The starting design is a nanobody that rests its CDR2 and CDR3 loops against a mostly helical face of an archaeal DUF1858 domain-containing protein. All structures here are computed models, and the binding outcomes are predicted from them rather than measured.

Target: MKTKKRALKQLVTKNMKIMEVIERFPEVAPILMSYGLHCVGCYVSDIETIGQGAMNHGIDEETIDMMIKDANQIVLEGIKESDIDNRAN

Starting nanobody: QVQLQESGGGLVQAGGSLKLSCTASGLTSSLYHMGWFRQIARKKREFVASIFIDVDFTNYLDSVKGRFIISRDDAKNTLYLQMNSLKPEDTAVYYCAAADRPINPANSEQYDYWGQGTQVTVSS

Computed backbone of the complex, before any changes:
């Protein structure tokens, strides 16, 4: 039986608009910038997807996949911290 | 022009711990990523862990997550890998790597700077 590497739905995909991702998950912005997406949050990027922005900066597909994996990791860590806080009330 | 020197390898029994160090010297202020890779004879270098220099973010190979902790001491320009709950399959030569530009941190071919490697042997 194949192990589901992503048992939970991906919250960030390369087809999502940069503005929407940063608005919902601001912790993703520093990750994208570390991969070379320096214009995160620019007005021009309100229609640009993460994948389009990455390609426009010369980032290859394999690196885009890793960037998306890292983005989802930091988002997931934030959700787990929120769940812990809620249980400790 | 970054030079990397690893230390801390050795022989340890399964379940034991080791802490690897990698001291960086030279033009270290421009680094984007540092990481640890490991190589078992005649196989490709396997990604183990990476740290983003200007972001509090680390990434791990799934099989070491929860057992290995990558960290960095900026004042000493030293990268660490704390390896806990070691298993025989962790036996490898461990390499420190660094990049001074945006790269795929899990892709060994994209790192420009490498140490000489340090042997870690985990006996059963």
């Amino acid at each position: 039986m194949k192990t589901k590497k992503r048992a939970l739905k991906q919250l960030v995909t390369k087809n999502m608009k940069i503005m929407e991702v940063i608005e919902r998950f601001p912790e993703v912005a520093p990750i994208l910038m570390s991969y070379g997406l320096h214009c995160v949050g620019c007005y021009v990027s309100d229609i640009e997807t993460i994948g389009q922005g990455a390609m426009n900066h010369g980032i290859d597909e394999e690196t885009i996949d890793m960037m998306i994996k890292d983005a989802n990791q930091i988002v997931l860590e934030g959700i787990k911290e929120s769940d812990i806080d809620n249980r400790a009330n | 022009q970054v030079q990397l020197q690893e230390s801390g390898g050795g022989l340890v029994q399964a379940g034991g711990s080791l802490k690897l160090s990698c001291t960086a010297s030279g033009l270290t202020s421009s680094l984007y990523h540092m990481g640890w890779f490991r190589q078992i004879a005649r196989k490709k270098r396997e990604f183990v862990a990476s740290i983003f220099i200007d972001v509090d973010f680390t990434n791990y190979l799934d099989s070491v997550k929860g057992r290995f902790i990558i960290s960095r001491d900026d004042a000493k320009n030293t990268l660490y890998l704390q390896m806990n709950s070691l298993k025989p399959e962790d036996t490898a030569v461990y390499y420190c790597a660094a990049a001074d530009r945006p790269i795929n941190p899990a892709n060994s071919e994209q790192y420009d700077y490498w140490g000489q490697g340090t042997q870690v042997t985990v006996s059963s």

Numbering is sequential along each chain, not an antibody scheme. In CDR2, Phe52 lies against target Ser34 and Tyr35, Val55 against target Pro30, and Phe57 across target Ile31, Asp70, Gln73 and Ile74. The binder's Thr58 backbone hydrogen-bonds to target Gln73, and its Asn59 to target Asp70. From CDR3, Pro102, Asn104, Pro105 and Ala106 together cover target Tyr35, Gly36, Thr63 and Met66.

Under the first candidate's replacements, His33 to Asn and Asn59 to Arg, predicted affinity moves upward. Arg59 trades the asparagine's hydrogen bond to target Asp70, and its packing against target Met66, for a salt bridge with Asp70. CDR1 position 33 loses a faint contact with target Ser34, and binder Pro105 takes over from Asn104 against target Met66. Charge pairing is a plausible cause, though neither replacement is tested alone. Both enter the working design, the baseline for each new candidate.

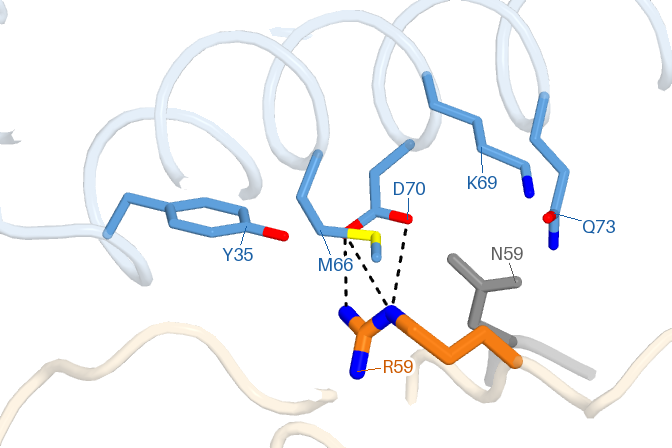
Asn59 to Arg near target Met66, Lys69 and Asp70, with the old side chain gray, the new one orange and target residues blue. Throughout, dashed lines are the polar contacts of just the one model drawn; only those that persist from model to model count as bonds in the text.

The predicted effect of Val55 to Trp with Asp56 to Gly is that binding gets stronger. Valine reaches only target Pro30, while tryptophan also covers target Ile31 and Ile74 and hydrogen-bonds to Ser34. Burying that hydrophobic patch may help. Binder position 56 makes no lasting contact either way, but glycine could ease the loop's turn. Both replacements are kept.

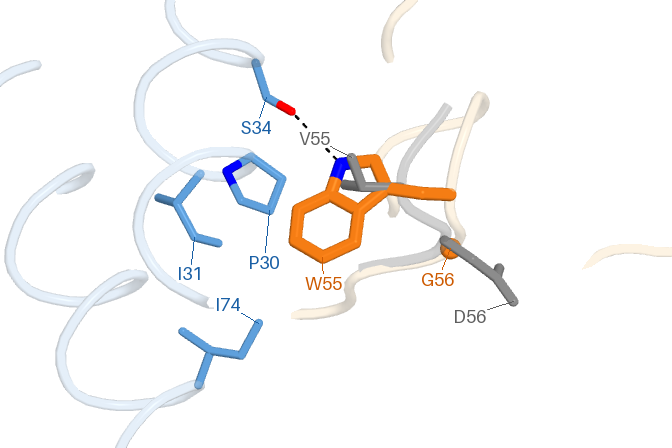
Val55 to Trp and Asp56 to Gly beside target Pro30, Ile31, Ser34 and Ile74.

With Phe52 to Tyr and Asn104 to Thr, the binder is predicted to grip far worse. No reliable bound arrangement emerges, so explanations rest on the old contacts. The added hydroxyl may crowd target Ser34 and Tyr35, or threonine may fit poorly against target Thr63.

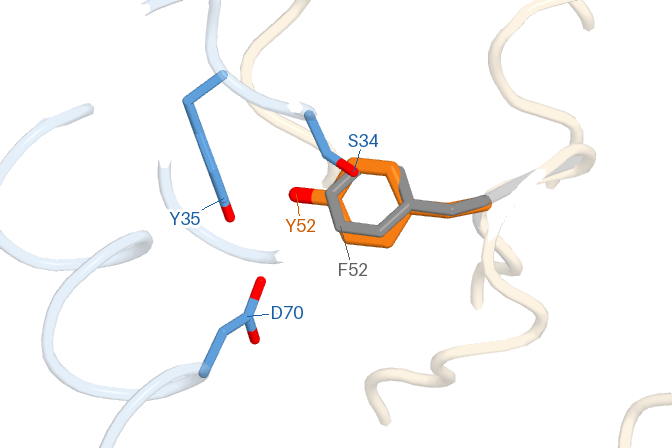
Phe52 to Tyr, overlaid on the earlier pose, near target Ser34, Tyr35 and Asp70.

Under Arg59 to Pro and Ile103 to Val, modelled affinity drops sharply, and the binder's placement becomes uncertain. Proline cannot keep the salt bridge to target Asp70 and may distort the backbone. Ile103 in CDR3 only grazes target Tyr35, making it the lesser suspect.

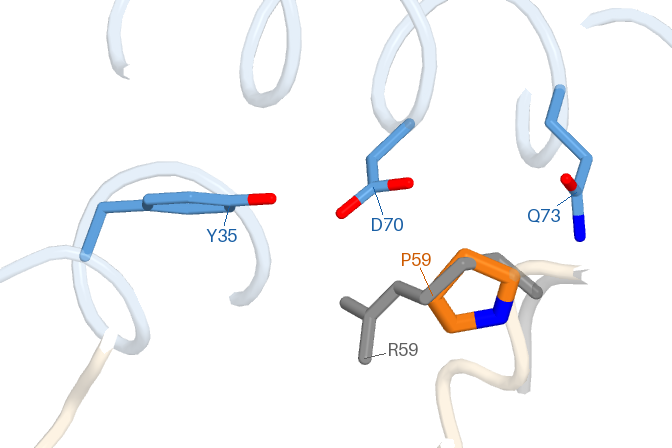
Arg59 to Pro, overlaid on the earlier pose, near target Tyr35, Asp70 and Gln73.

The expected effect of Trp55 to Leu with Phe57 to Met is much weaker binding, without a trustworthy complex. Both aromatic side chains over target Ile31 and Ile74 disappear together. Their substitutes are still hydrophobic, which suggests that shape matters too.

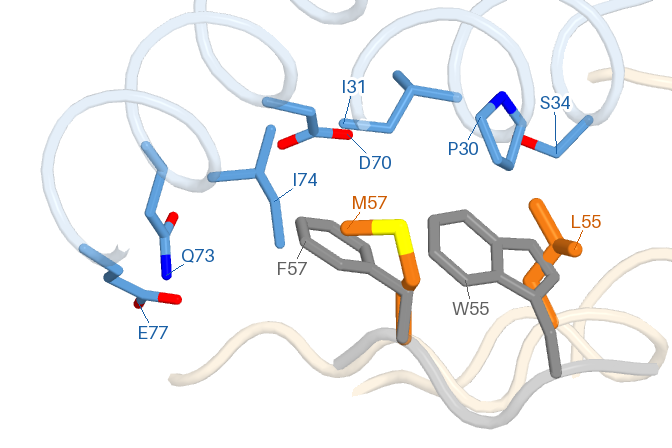
Trp55 to Leu and Phe57 to Met beside target Pro30, Ile31 and Ile74.

With Trp55 to Ser and Asn104 to Arg, the computed grip is far poorer and the docking is unresolved. Serine offers little to the hydrophobic patch around target Pro30, and arginine may be too long for the spot against target Thr63.

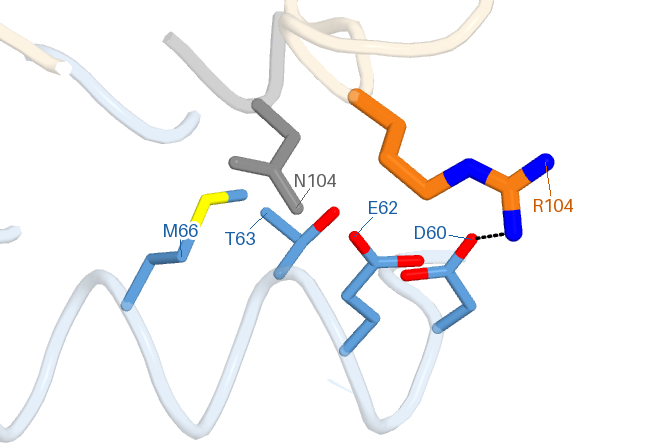
Asn104 to Arg near target Asp60, Glu62, Thr63 and Met66.

Under Phe52 to Asp and Pro102 to Arg, predicted affinity falls steeply. The original residues both lean on target Tyr35, with the proline also meeting target Gly36. The new contacts are unclear, but burying charges where nonpolar rings sit is probably costly.

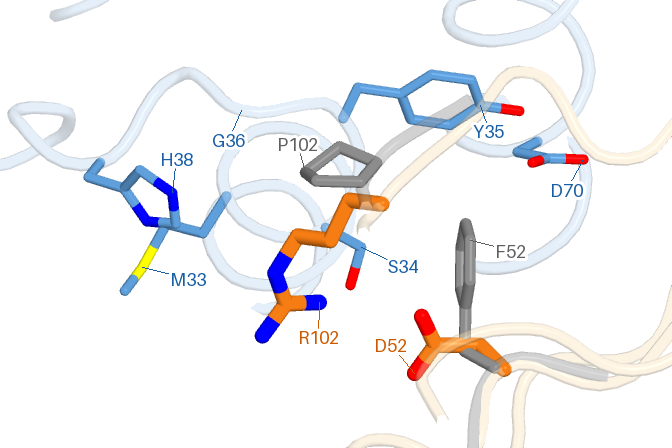
Phe52 to Asp and Pro102 to Arg, overlaid on the earlier pose, around target Ser34, Tyr35 and Gly36.

Phe57 to Asp with Asn104 to Gln is predicted to make binding much weaker, and yields no dependable structure. Aspartate removes the ring from target Ile31 and Ile74 and would bring a negative charge near target Asp70. The longer glutamine may also disturb the contact with target Thr63.

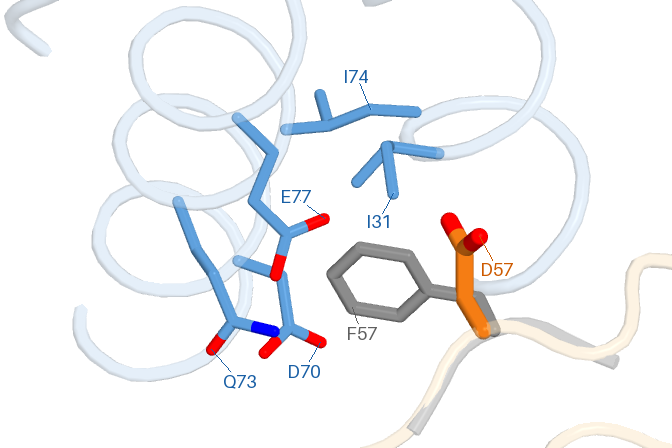
Phe57 to Asp, overlaid on the earlier pose, near target Ile31, Asp70 and Ile74.

With Trp55 to Ser and Thr58 to Val, the binder is expected to hold on far less well. Serine merely brushes target Pro30 and Ser34, giving up tryptophan's packing and hydrogen bond. Val58 keeps only a glancing contact with target Gln73. Since the hydrogen bond lost there comes from the backbone, the loop may have shifted.

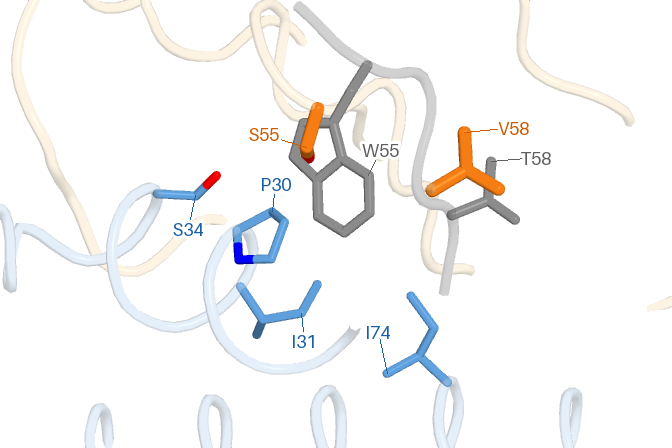
Trp55 to Ser and Thr58 to Val, with target Pro30, Ile31, Ser34 and Ile74.

Under Phe52 to Leu and Phe57 to Leu, computed affinity moves far downward, with no settled binding mode. Branched leucines probably cannot reproduce the broad, flat contact the rings make around target Tyr35 and Ile31.

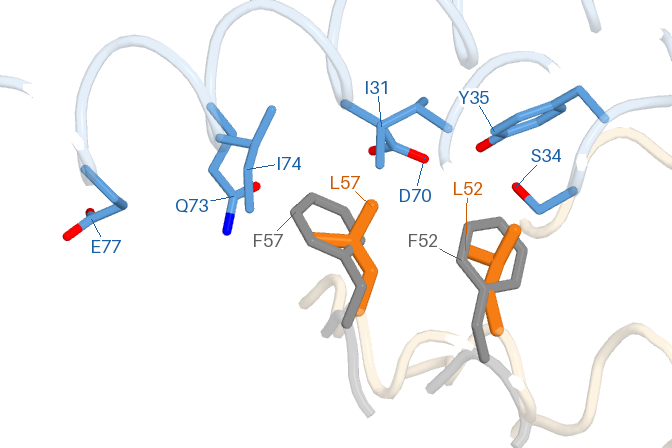
Phe52 to Leu and Phe57 to Leu beside target Ile31, Ser34, Tyr35 and Ile74.

For Phe57 to Met with Arg59 to Phe, the predicted result is much weaker binding. The complex is too uncertain to read, but the ring over target Ile74 and the charge facing target Asp70 are both gone. A new ring at binder position 59 apparently does not compensate.

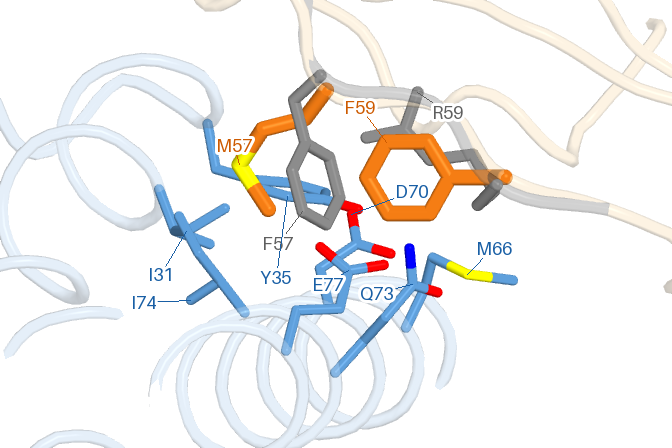
Phe57 to Met and Arg59 to Phe, overlaid on the earlier pose, near target Met66, Asp70 and Ile74.

With Phe52 to Trp and Ile103 to Pro, the modelled binder grips far worse and finds no convincing seat. Tryptophan may be too bulky against target Ser34 and Tyr35. Binder Ile103 has little contact to lose, but a proline directly after Pro102 could reshape CDR3.

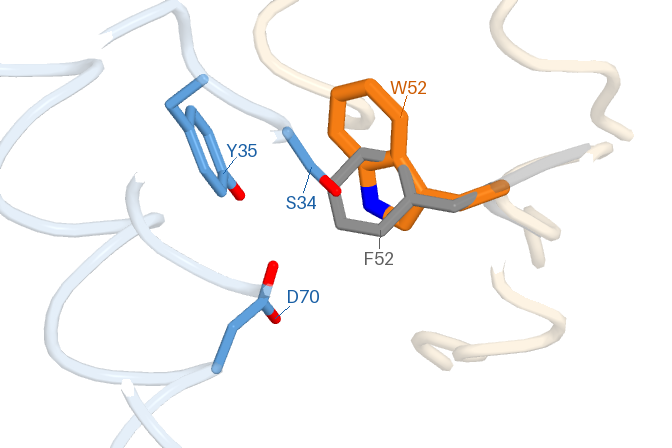
Phe52 to Trp, overlaid on the earlier pose, near target Ser34, Tyr35 and Asp70.

Under Phe57 to Met and Pro102 to Tyr, predicted affinity plunges, leaving the geometry in doubt. Flexible methionine may cover target Ile31 and Ile74 less well, while tyrosine may not fit where compact proline meets target Tyr35 and Gly36.

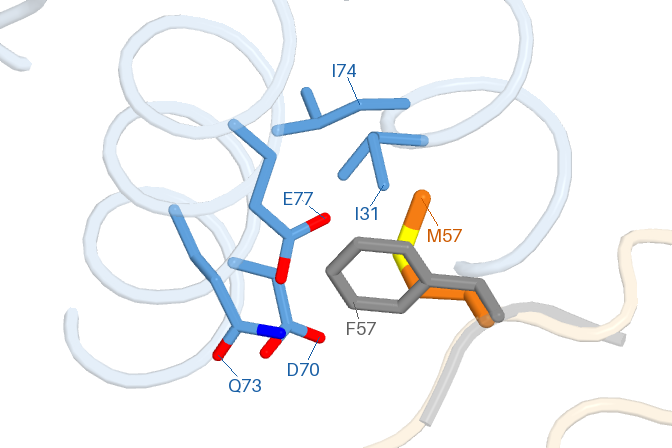
Phe57 to Met, overlaid on the earlier pose, near target Ile31, Gln73 and Ile74.

Phe57 to Tyr with Gln110 to Lys is expected to weaken binding greatly. Tyrosine adds a hydroxyl to the ring lying among target Ile31, Asp70 and Ile74, where it may be hard to accommodate. Gln110 in CDR3 only skims target Asp60. Without a credible new complex, the cause stays open.

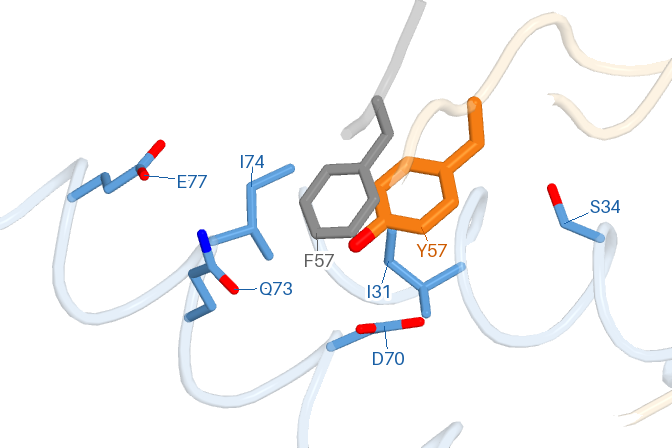
Phe57 to Tyr among target Ile31, Ser34, Asp70 and Ile74.

With Tyr32 to Gln and Trp55 to Ile, the binder is predicted to grip the target better. The contacts do not explain this. CDR1 position 32 has no stable contact before or after, and Ile55 keeps target Pro30 while letting go of Ile31, Ser34 and Ile74. Tryptophan's extra reach appears dispensable in this combination, and both replacements join the working design.

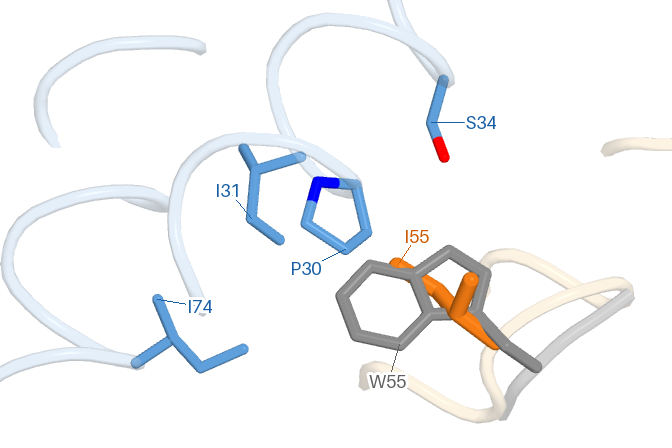
Trp55 to Ile beside target Pro30, Ile31, Ser34 and Ile74.

Under Phe57 to Tyr and Pro105 to Val, modelled affinity moves a long way down, and no clear placement results. Valine removes a rigid ring from target Tyr35 and Met66 and may loosen CDR3. The hydroxyl at binder position 57 is again a suspect.

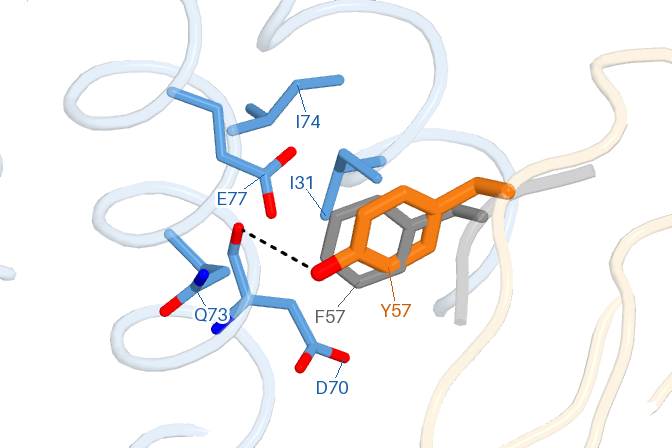
Phe57 to Tyr among target Ile31, Asp70, Gln73 and Ile74.

The best design overall carries Tyr32 to Gln, His33 to Asn, Val55 to Ile, Asp56 to Gly and Asn59 to Arg, and is predicted to bind far better than the start. Its confidently modelled interface includes a salt bridge from framework Asp62 to target Lys69, a hydrogen bond from binder Asn104 to target Thr63, and packing of binder Arg59 against target Met66.

Final nanobody: QVQLQESGGGLVQAGGSLKLSCTASGLTSSLQNMGWFRQIARKKREFVASIFIDIGFTRYLDSVKGRFIISRDDAKNTLYLQMNSLKPEDTAVYYCAAADRPINPANSEQYDYWGQGTQVTVSS

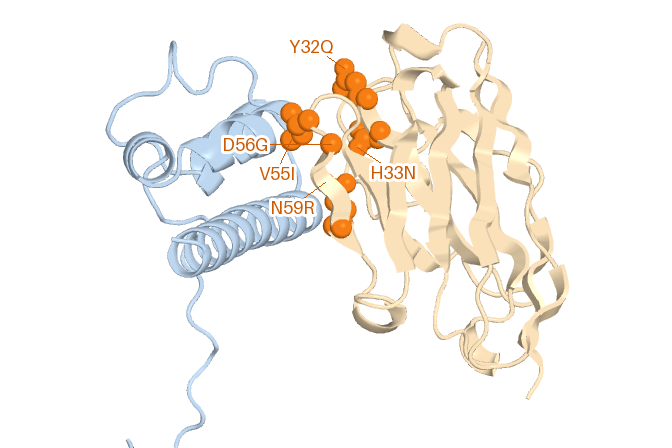
The whole final complex, with the target pale blue, the binder pale orange and side chains that differ from the start as orange spheres.

For this target, the predictions favor phenylalanines at binder positions 52 and 57, the first against target Ser34 and Tyr35 and the second over target Ile31 and Ile74. They favor arginine at 59 facing target Asp70, a backbone hydrogen bond from 58 to target Gln73, and a hydrophobic residue such as isoleucine at 55 on target Pro30. In CDR3, they favor keeping Pro102 and Pro105 around target Tyr35, Asn104 on target Thr63 and Ala106 on target Met66.

They argue against resizing either phenylalanine or making it more polar, removing the charge at 59, putting serine at 55, or altering the CDR3 prolines. Because every replacement comes paired with another, these preferences for individual positions remain inferences.